# Designing a minibinder against translation initiation factor IF-1

The target is IF-1 from Myxococcota, a small protein that helps bacterial ribosomes begin translation. The site is a patch of β-strands and neighboring loops, which an 86-residue minibinder covers with its four-stranded sheet.

Target sequence: MARRSPRGRKKKFERNFEQEDKRDDHIKLNGVVSQVYAGGQFEVTTESGAAVRAQLCGRMRKFRIRVILGDRVTVALSPYDLTHGMIVFRDK

Starting binder: MSPIEKFERIKEKVAEYIGAEYKVKSQFQKSGGKNDYFFILIFKDKKGKNYMIVFRVDEETGEIELINALNADKELIEFIKELINQ

Predicted structure:
């Protein structure tokens, strides 16, 4: 049925992904994907209830990380732009 | 007078002002490349309206600057600015 076959690249992707998150000076919020829009846009409802419009970060798109309704994610926001963010991590 | 004491007062006064039913949260994040810190208040009022108030704190002086506010009206913003100057 479903089959996982990537080798070697997953390790490098995971390392770079974690390193990028630590260096980011954006506000990190945990939340759940509450809506999915066209064009790879999402709405994430944070644990406090605030909703944020977000896209997958470039690395997640490059490695074809899928995000669907109900997924737990981490969103990074600029302190200077609180209306838009990037999904930088998907909890399993 | 300290930034932490000022933030605790700001949190309490804002919660009273809006009648918040959610716990006001604060979150520290270092500003990249500078010795500044961000304090973020994230809360929801009784009507379900969400607020996010972002402050920058200068690590060397301890001064607090309001840099952004999501969904706060002008009256709330001016109230917060007065609290900062106290």
């Amino acid at each position: 049925m479903a089959r996982r076959s990537p080798r070697g690249r997953k390790k490098k992707f995971e390392r770079n992904f974690e390193q990028e998150d630590k260096r980011d000076d954006h506000i990190k919020l945990n939340g759940v994907v509450s809506q999915v829009y066209a064009g790879g846009q999402f709405e994430v409802t944070t644990e406090s209830g605030a909703a944020v419009r977000a896209q997958l970060c470039g690395r997640m798109r490059k490695f074809r990380i899928r995000v669907i309704l109900g997924d737990r994610v981490t969103v990074a926001l600029s302190p200077y732009d609180l209306t838009h963010g990037m999904i930088v991590f998907r909890d399993k | 007078m300290s930034p932490i004491e000022k933030f605790e007062r700001i949190k309490e006064k804002v919660a009273e002002y809006i009648g918040a039913e959610y716990k006001v949260k604060s979150q520290f994040q270092k500003s990249g490349g500078k010795n500044d810190y961000f304090f973020i208040l994230i809360f929801k009022d009784k009507k379900g309206k969400n607020y996010m108030i972002v402050f920058r704190v200068d690590e060397e002086t301890g001064e607090i600057e309001l840099i952004n506010a999501l969904n706060a009206d002008k009256e709330l913003i001016e109230f917060i600015k007065e609290l900062i100057n106290q």

The target offers hydrophobic side chains at Ile27, Leu29, Pro79, Tyr80 and Leu82, along with accessible backbone groups and an acidic loop at Asp24 and Asp25. Below, residues belong to the binder unless marked as the target's. All structures and outcomes are computed predictions, not measurements, and real binding may differ.

## Step 1

Histidine in place of Phe38, phenylalanine in place of Ile42 and serine in place of Asn68 outperform the start in silico, giving the running best. His38 adds target Asp25 to its contact with target Pro79, while Phe42 and the unchanged Met52 now reach target Leu29. Ser68 still hydrogen-bonds to the backbone of target Pro79 but only packs against target Tyr80. Better burial of the leucine may help, though no edit is isolated.

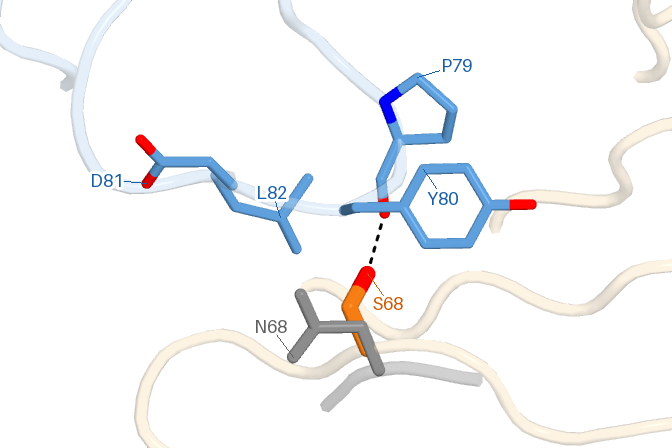
Serine in place of Asn68 near target Pro79, Tyr80 and Leu82, with the old side chain gray, the new orange and the target blue. Dashes in these pictures mark polar contacts in a single prediction; some don't hold up in repeat predictions, and the text doesn't count them.

## Step 2

Valine in place of His38, lysine in place of Phe42, leucine in place of Asn50 and phenylalanine in place of Arg56 are strongly disfavored by the calculation. No reliable pose emerges. Plausible costs are a charge beside target Leu29 and the loss of side chains that hydrogen-bond to target Gly49 and Tyr80.

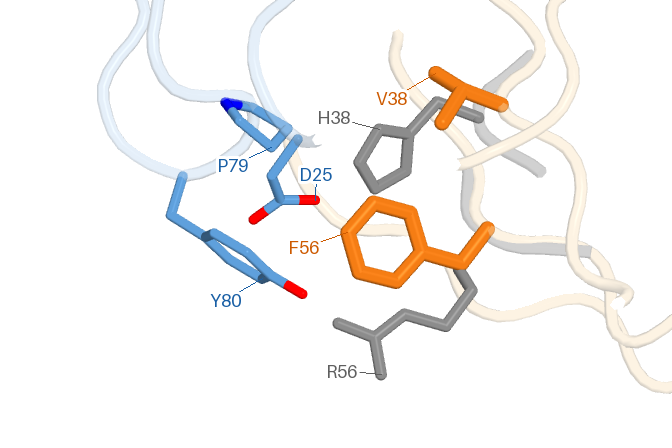
Valine in place of His38 and phenylalanine in place of Arg56, overlaid on the earlier pose near target Asp25, Pro79 and Tyr80.

## Step 3

Methionine in place of Gln29 scores about level and is not kept. It trades a hydrogen bond to the backbone of target Lys28 for packing against target His26, changes that may offset each other.

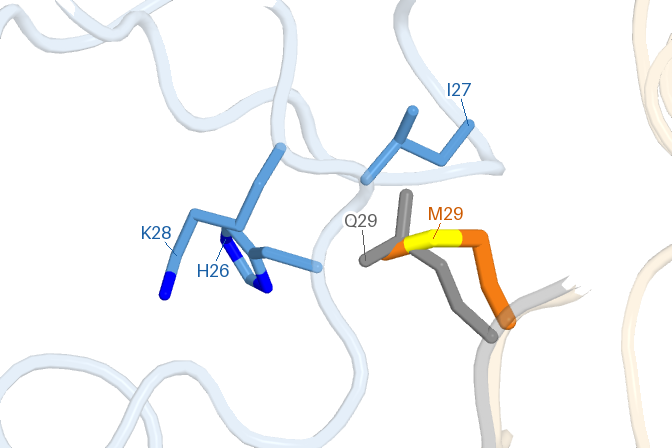
Methionine in place of Gln29 beside target His26, Ile27 and Lys28.

## Step 4

With leucine in place of Gln29 and tryptophan in place of Ser68, the design is far inferior by the score. Its placement is uncertain. Both original side chains hydrogen-bond to target backbone, but since position 29 tolerates methionine, the bulky tryptophan is the likelier problem.

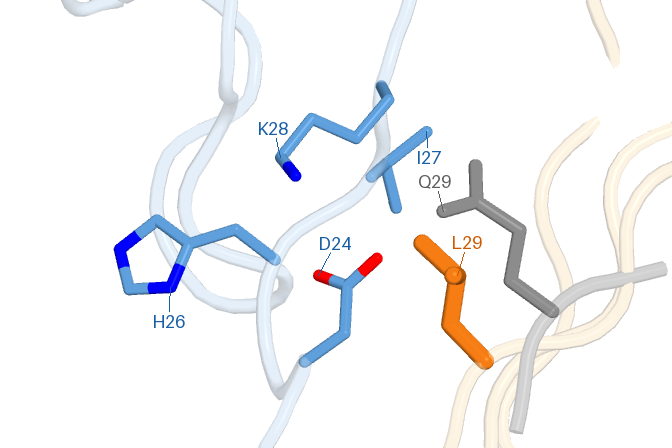
Leucine in place of Gln29 near target His26, Ile27 and Lys28.

## Step 5

Histidine in place of Ser31, lysine in place of Gly32 and tyrosine in place of Leu70 make little computed difference and are dropped. His31 and Tyr70 gain hydrogen bonds to the backbone of target Asp24 and Ala51, respectively. Packing lost at His38 and Asn50 may cancel any benefit.

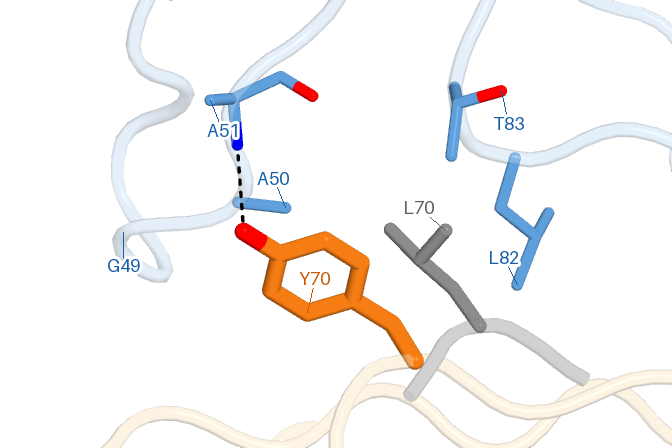
Tyrosine in place of Leu70 near target Ala50, Ala51 and Leu82.

## Step 6

Alanine in place of Val54, valine in place of Ile67 and tryptophan in place of Leu70 underperform the running best in silico. The pose is unresolved. Smaller side chains may cover target Ile27, Pro79 and Tyr80 less well, while tryptophan may crowd target Leu82.

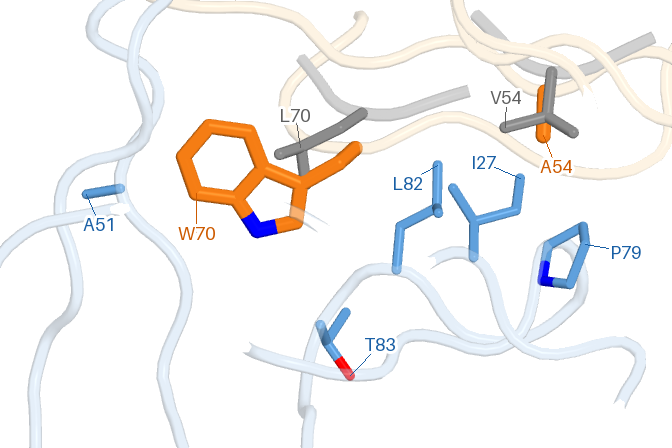
Tryptophan in place of Leu70 and alanine in place of Val54 near target Ile27, Pro79 and Leu82.

## Step 7

Leucine in place of Ile67 is favored by the calculation and joins the running best. Both isomers lie against target Pro79 and Tyr80. Moving the branch point away from the backbone presumably gives a better fit to these rings.

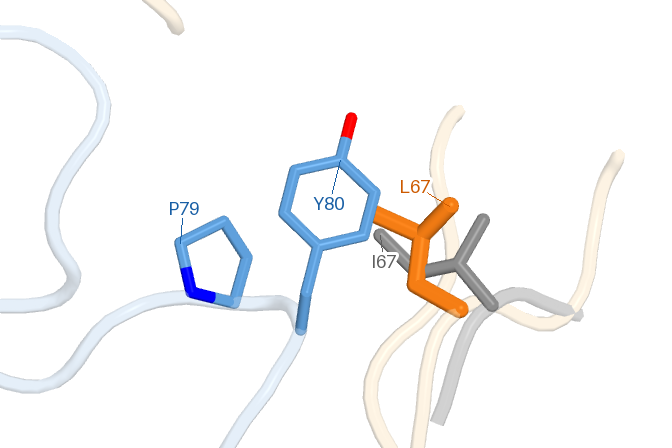
Leucine in place of Ile67 beside target Pro79 and Tyr80.

## Step 8

Serine in place of Gly32, proline in place of Asn50 and valine in place of Ile53 roughly tie with the running best, which stands. Ser32 meets target Asp24, and position 53 stays off the interface. Pro50 retains its packing but cannot donate a hydrogen bond to target Gly49, and Gln27 loses its bond to target Lys28. Neither bond appears essential here.

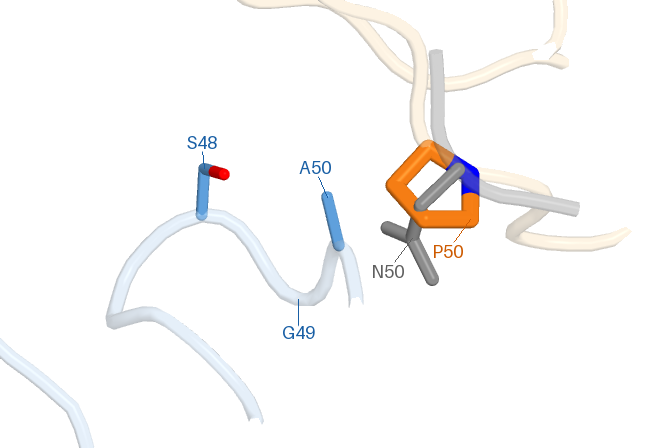
Proline in place of Asn50 beside target Ser48, Gly49 and Ala50.

## Step 9

A design with glutamate in place of Gln27, phenylalanine in place of Leu67 and methionine in place of Leu70 is expected to be a much weaker binder. It has no dependable pose. Replacing both leucines may disturb the fit against target Pro79, Tyr80 and Leu82.

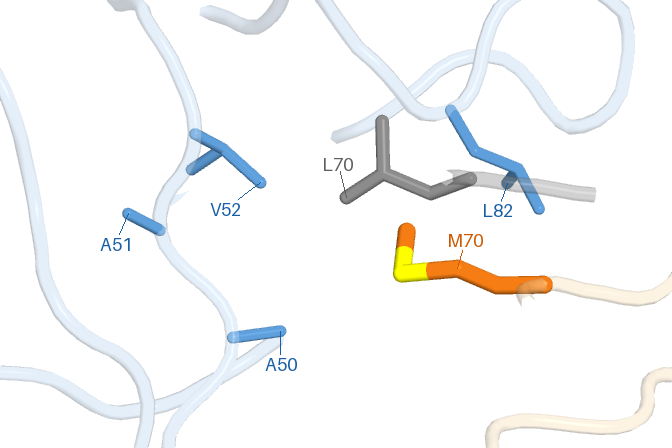
Methionine in place of Leu70 near target Ala50, Val52 and Leu82.

## Step 10

Aspartate in place of Lys30, leucine in place of Ile40, histidine in place of Leu67 and glutamate in place of Ala69 underperform badly in silico. With the pose uncertain, possible causes include repulsion between Asp30 and target Asp24, and a polar ring against target Pro79.

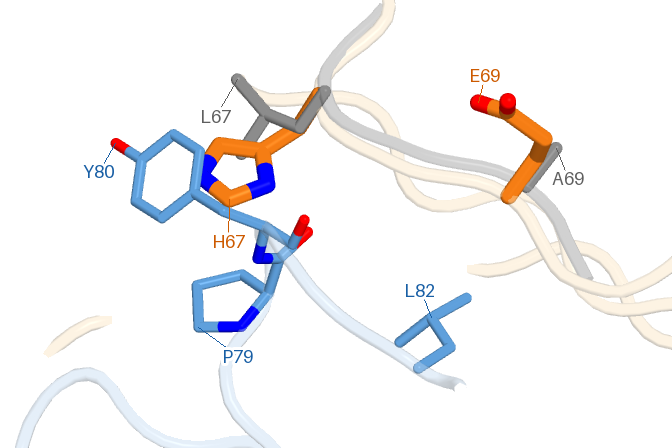
Histidine in place of Leu67 and glutamate in place of Ala69, overlaid on the earlier pose near target Pro79, Tyr80 and Leu82.

## Step 11

Tyrosine in place of Gly32, glutamine in place of Met52, phenylalanine in place of Leu67 and asparagine in place of Leu70 are heavily disfavored by the calculation. The binder cannot be placed reliably. Met52 and Leu70 both cover target Leu82, a job that polar amides probably do poorly.

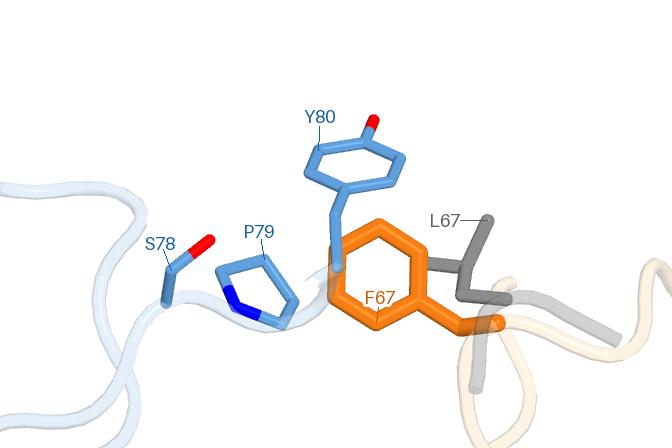
Phenylalanine in place of Leu67, overlaid on the earlier pose near target Pro79 and Tyr80.

## Step 12

Lysine in place of His38 and phenylalanine in place of Met52 are far inferior by the score. Despite its positive charge, Lys38 loses the histidine's packing and hydrogen bond at target Asp25. Phe52 touches the same target leucines as methionine, though its rigid ring may fit them less well. Either edit could be responsible.

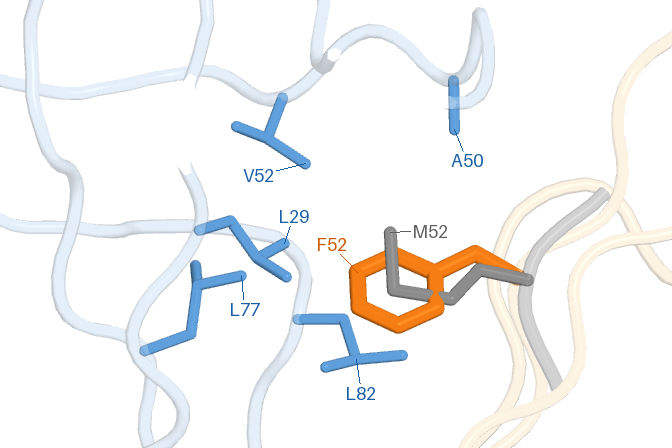
Phenylalanine in place of Met52 near target Leu29, Leu77 and Leu82.

## Step 13

With valine in place of Ala20, glutamate in place of Gln27, isoleucine in place of Met52 and glycine in place of Asn71, the design is expected to be a stronger binder and becomes the running best. Ile52 keeps target Leu82 and exchanges target Leu29 and Leu77 for target Ala50. Glu27 loses the hydrogen bond to target Lys28, while positions 20 and 71 remain off the interface. Gln29 gains packing against target Lys28, and His38 against target Ile27, so the sheet may sit better overall.

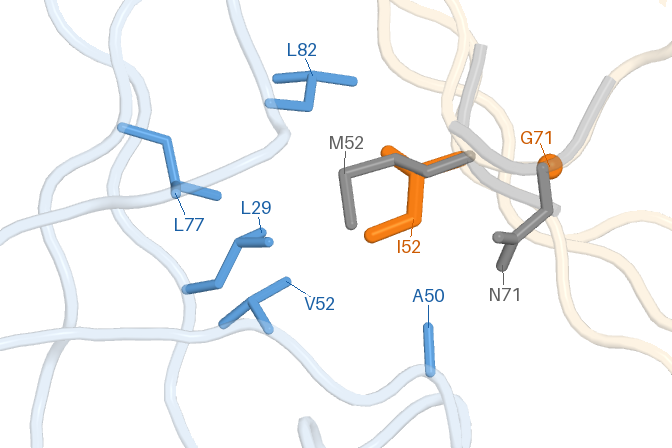
Isoleucine in place of Met52 and glycine in place of Asn71, with target Leu29, Ala50, Leu77 and Leu82.

## Step 14

Proline in place of Asn50, valine in place of Ile64 and alanine in place of Glu65 underperform in silico. The hydrogen bond to target Gly49 disappears and Phe42 leaves target Ser48, although Lys25 gains a salt bridge to target Glu47. Since proline is tolerated in step 8, the other edits may matter without touching the target.

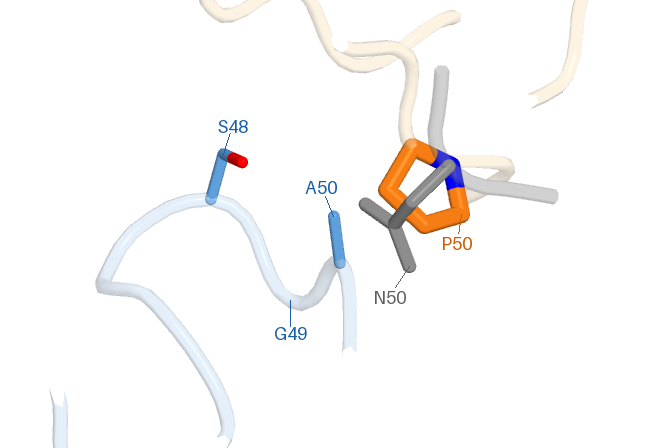
Proline in place of Asn50 near target Ser48, Gly49 and Ala50.

## Step 15

Phenylalanine in place of Gln29, isoleucine in place of His38 and valine in place of Ile40 are sharply disfavored by the calculation. The binder shifts, Phe29 lacks the hydrogen bond to target Lys28, and Ile38 only grazes target Pro79. All the replaced residues touch target Ile27, so their joint fit probably suffers.

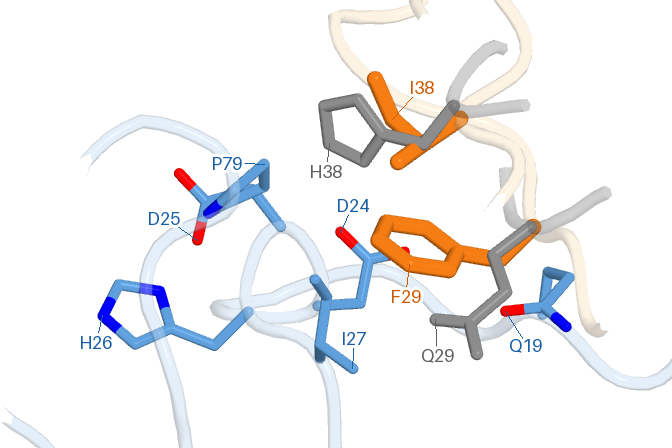
Phenylalanine in place of Gln29 and isoleucine in place of His38 near target Asp25, Ile27 and Pro79, with the old binder overlaid on the new pose.

## Step 16

Aspartate in place of Glu27, leucine in place of Ile40, alanine in place of Phe42 and phenylalanine in place of Leu67 give a much weaker predicted binder. In the altered pose, Leu40 reaches target Leu29 but Ala42 does not, and Asn50 and Ile52 lose target Gly49 and Ala50, respectively. Removing the ring at 42 may unseat this side of the interface.

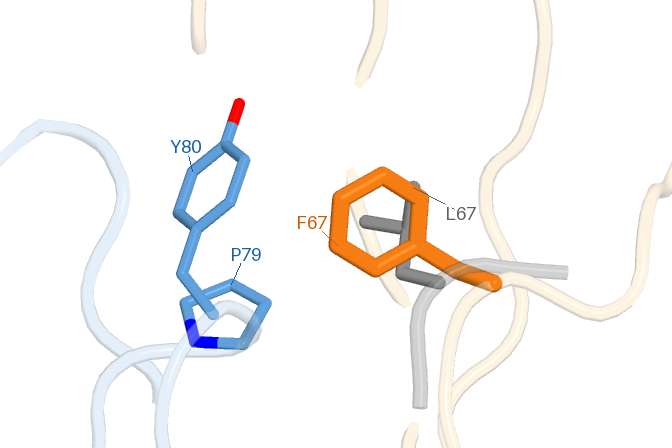
Phenylalanine in place of Leu67 beside target Pro79 and Tyr80.

## Step 17

Glycine in place of Ala15 and phenylalanine in place of Leu66 are superior by the score and are kept. Neither position, in the first helix and fourth strand respectively, makes a lasting target contact, and Ser68 loses its packing against target Leu82. The contacts do not explain the gain.

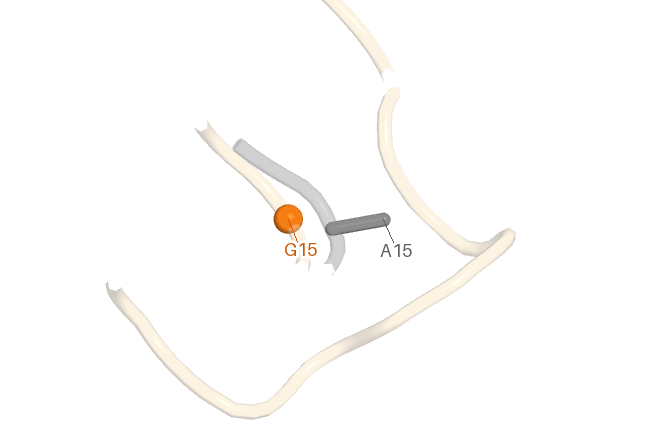
Glycine in place of Ala15, with no target residue close enough to show.

## The resulting design

The overall best carries the edits of steps 1, 7, 13 and 17. It far outperforms the start in silico, and its interface is predicted with confidence.

Final binder: MSPIEKFERIKEKVGEYIGVEYKVKSEFQKSGGKNDYHFILFFKDKKGKNYIIVFRVDEETGEIEFLSALGADKELIEFIKELINQ

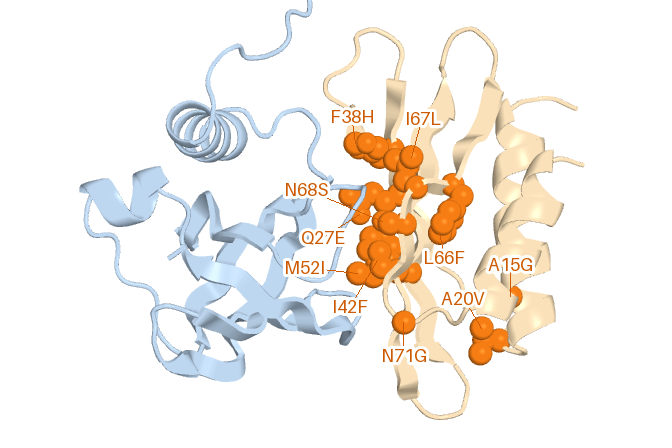
The final complex, with the target pale blue, the binder pale orange and side chains that differ from the start as orange spheres.

## What this target wants

The predictions favor a closely fitted hydrophobic sheet. Ile40 and Val54 cover target Ile27, aromatic Phe42 covers target Leu29, and aliphatic Ile52, Val54 and Leu70 surround target Leu82. Leucine at 67, against target Pro79 and Tyr80, is the only gain traced to a single edit.

Around this core, the favored designs place polar side chains. Gln29, Asn50 and Ser68 hydrogen-bond to target backbone, though the first two can sometimes be replaced, and His38 spans target Asp25, Ile27 and Pro79.

The calculations disfavor combinations that replace His38, strip the ring from 42, put aromatic rings at 67 or 68, or make 52 and 70 polar. These warnings come from grouped edits, so each is tentative on its own.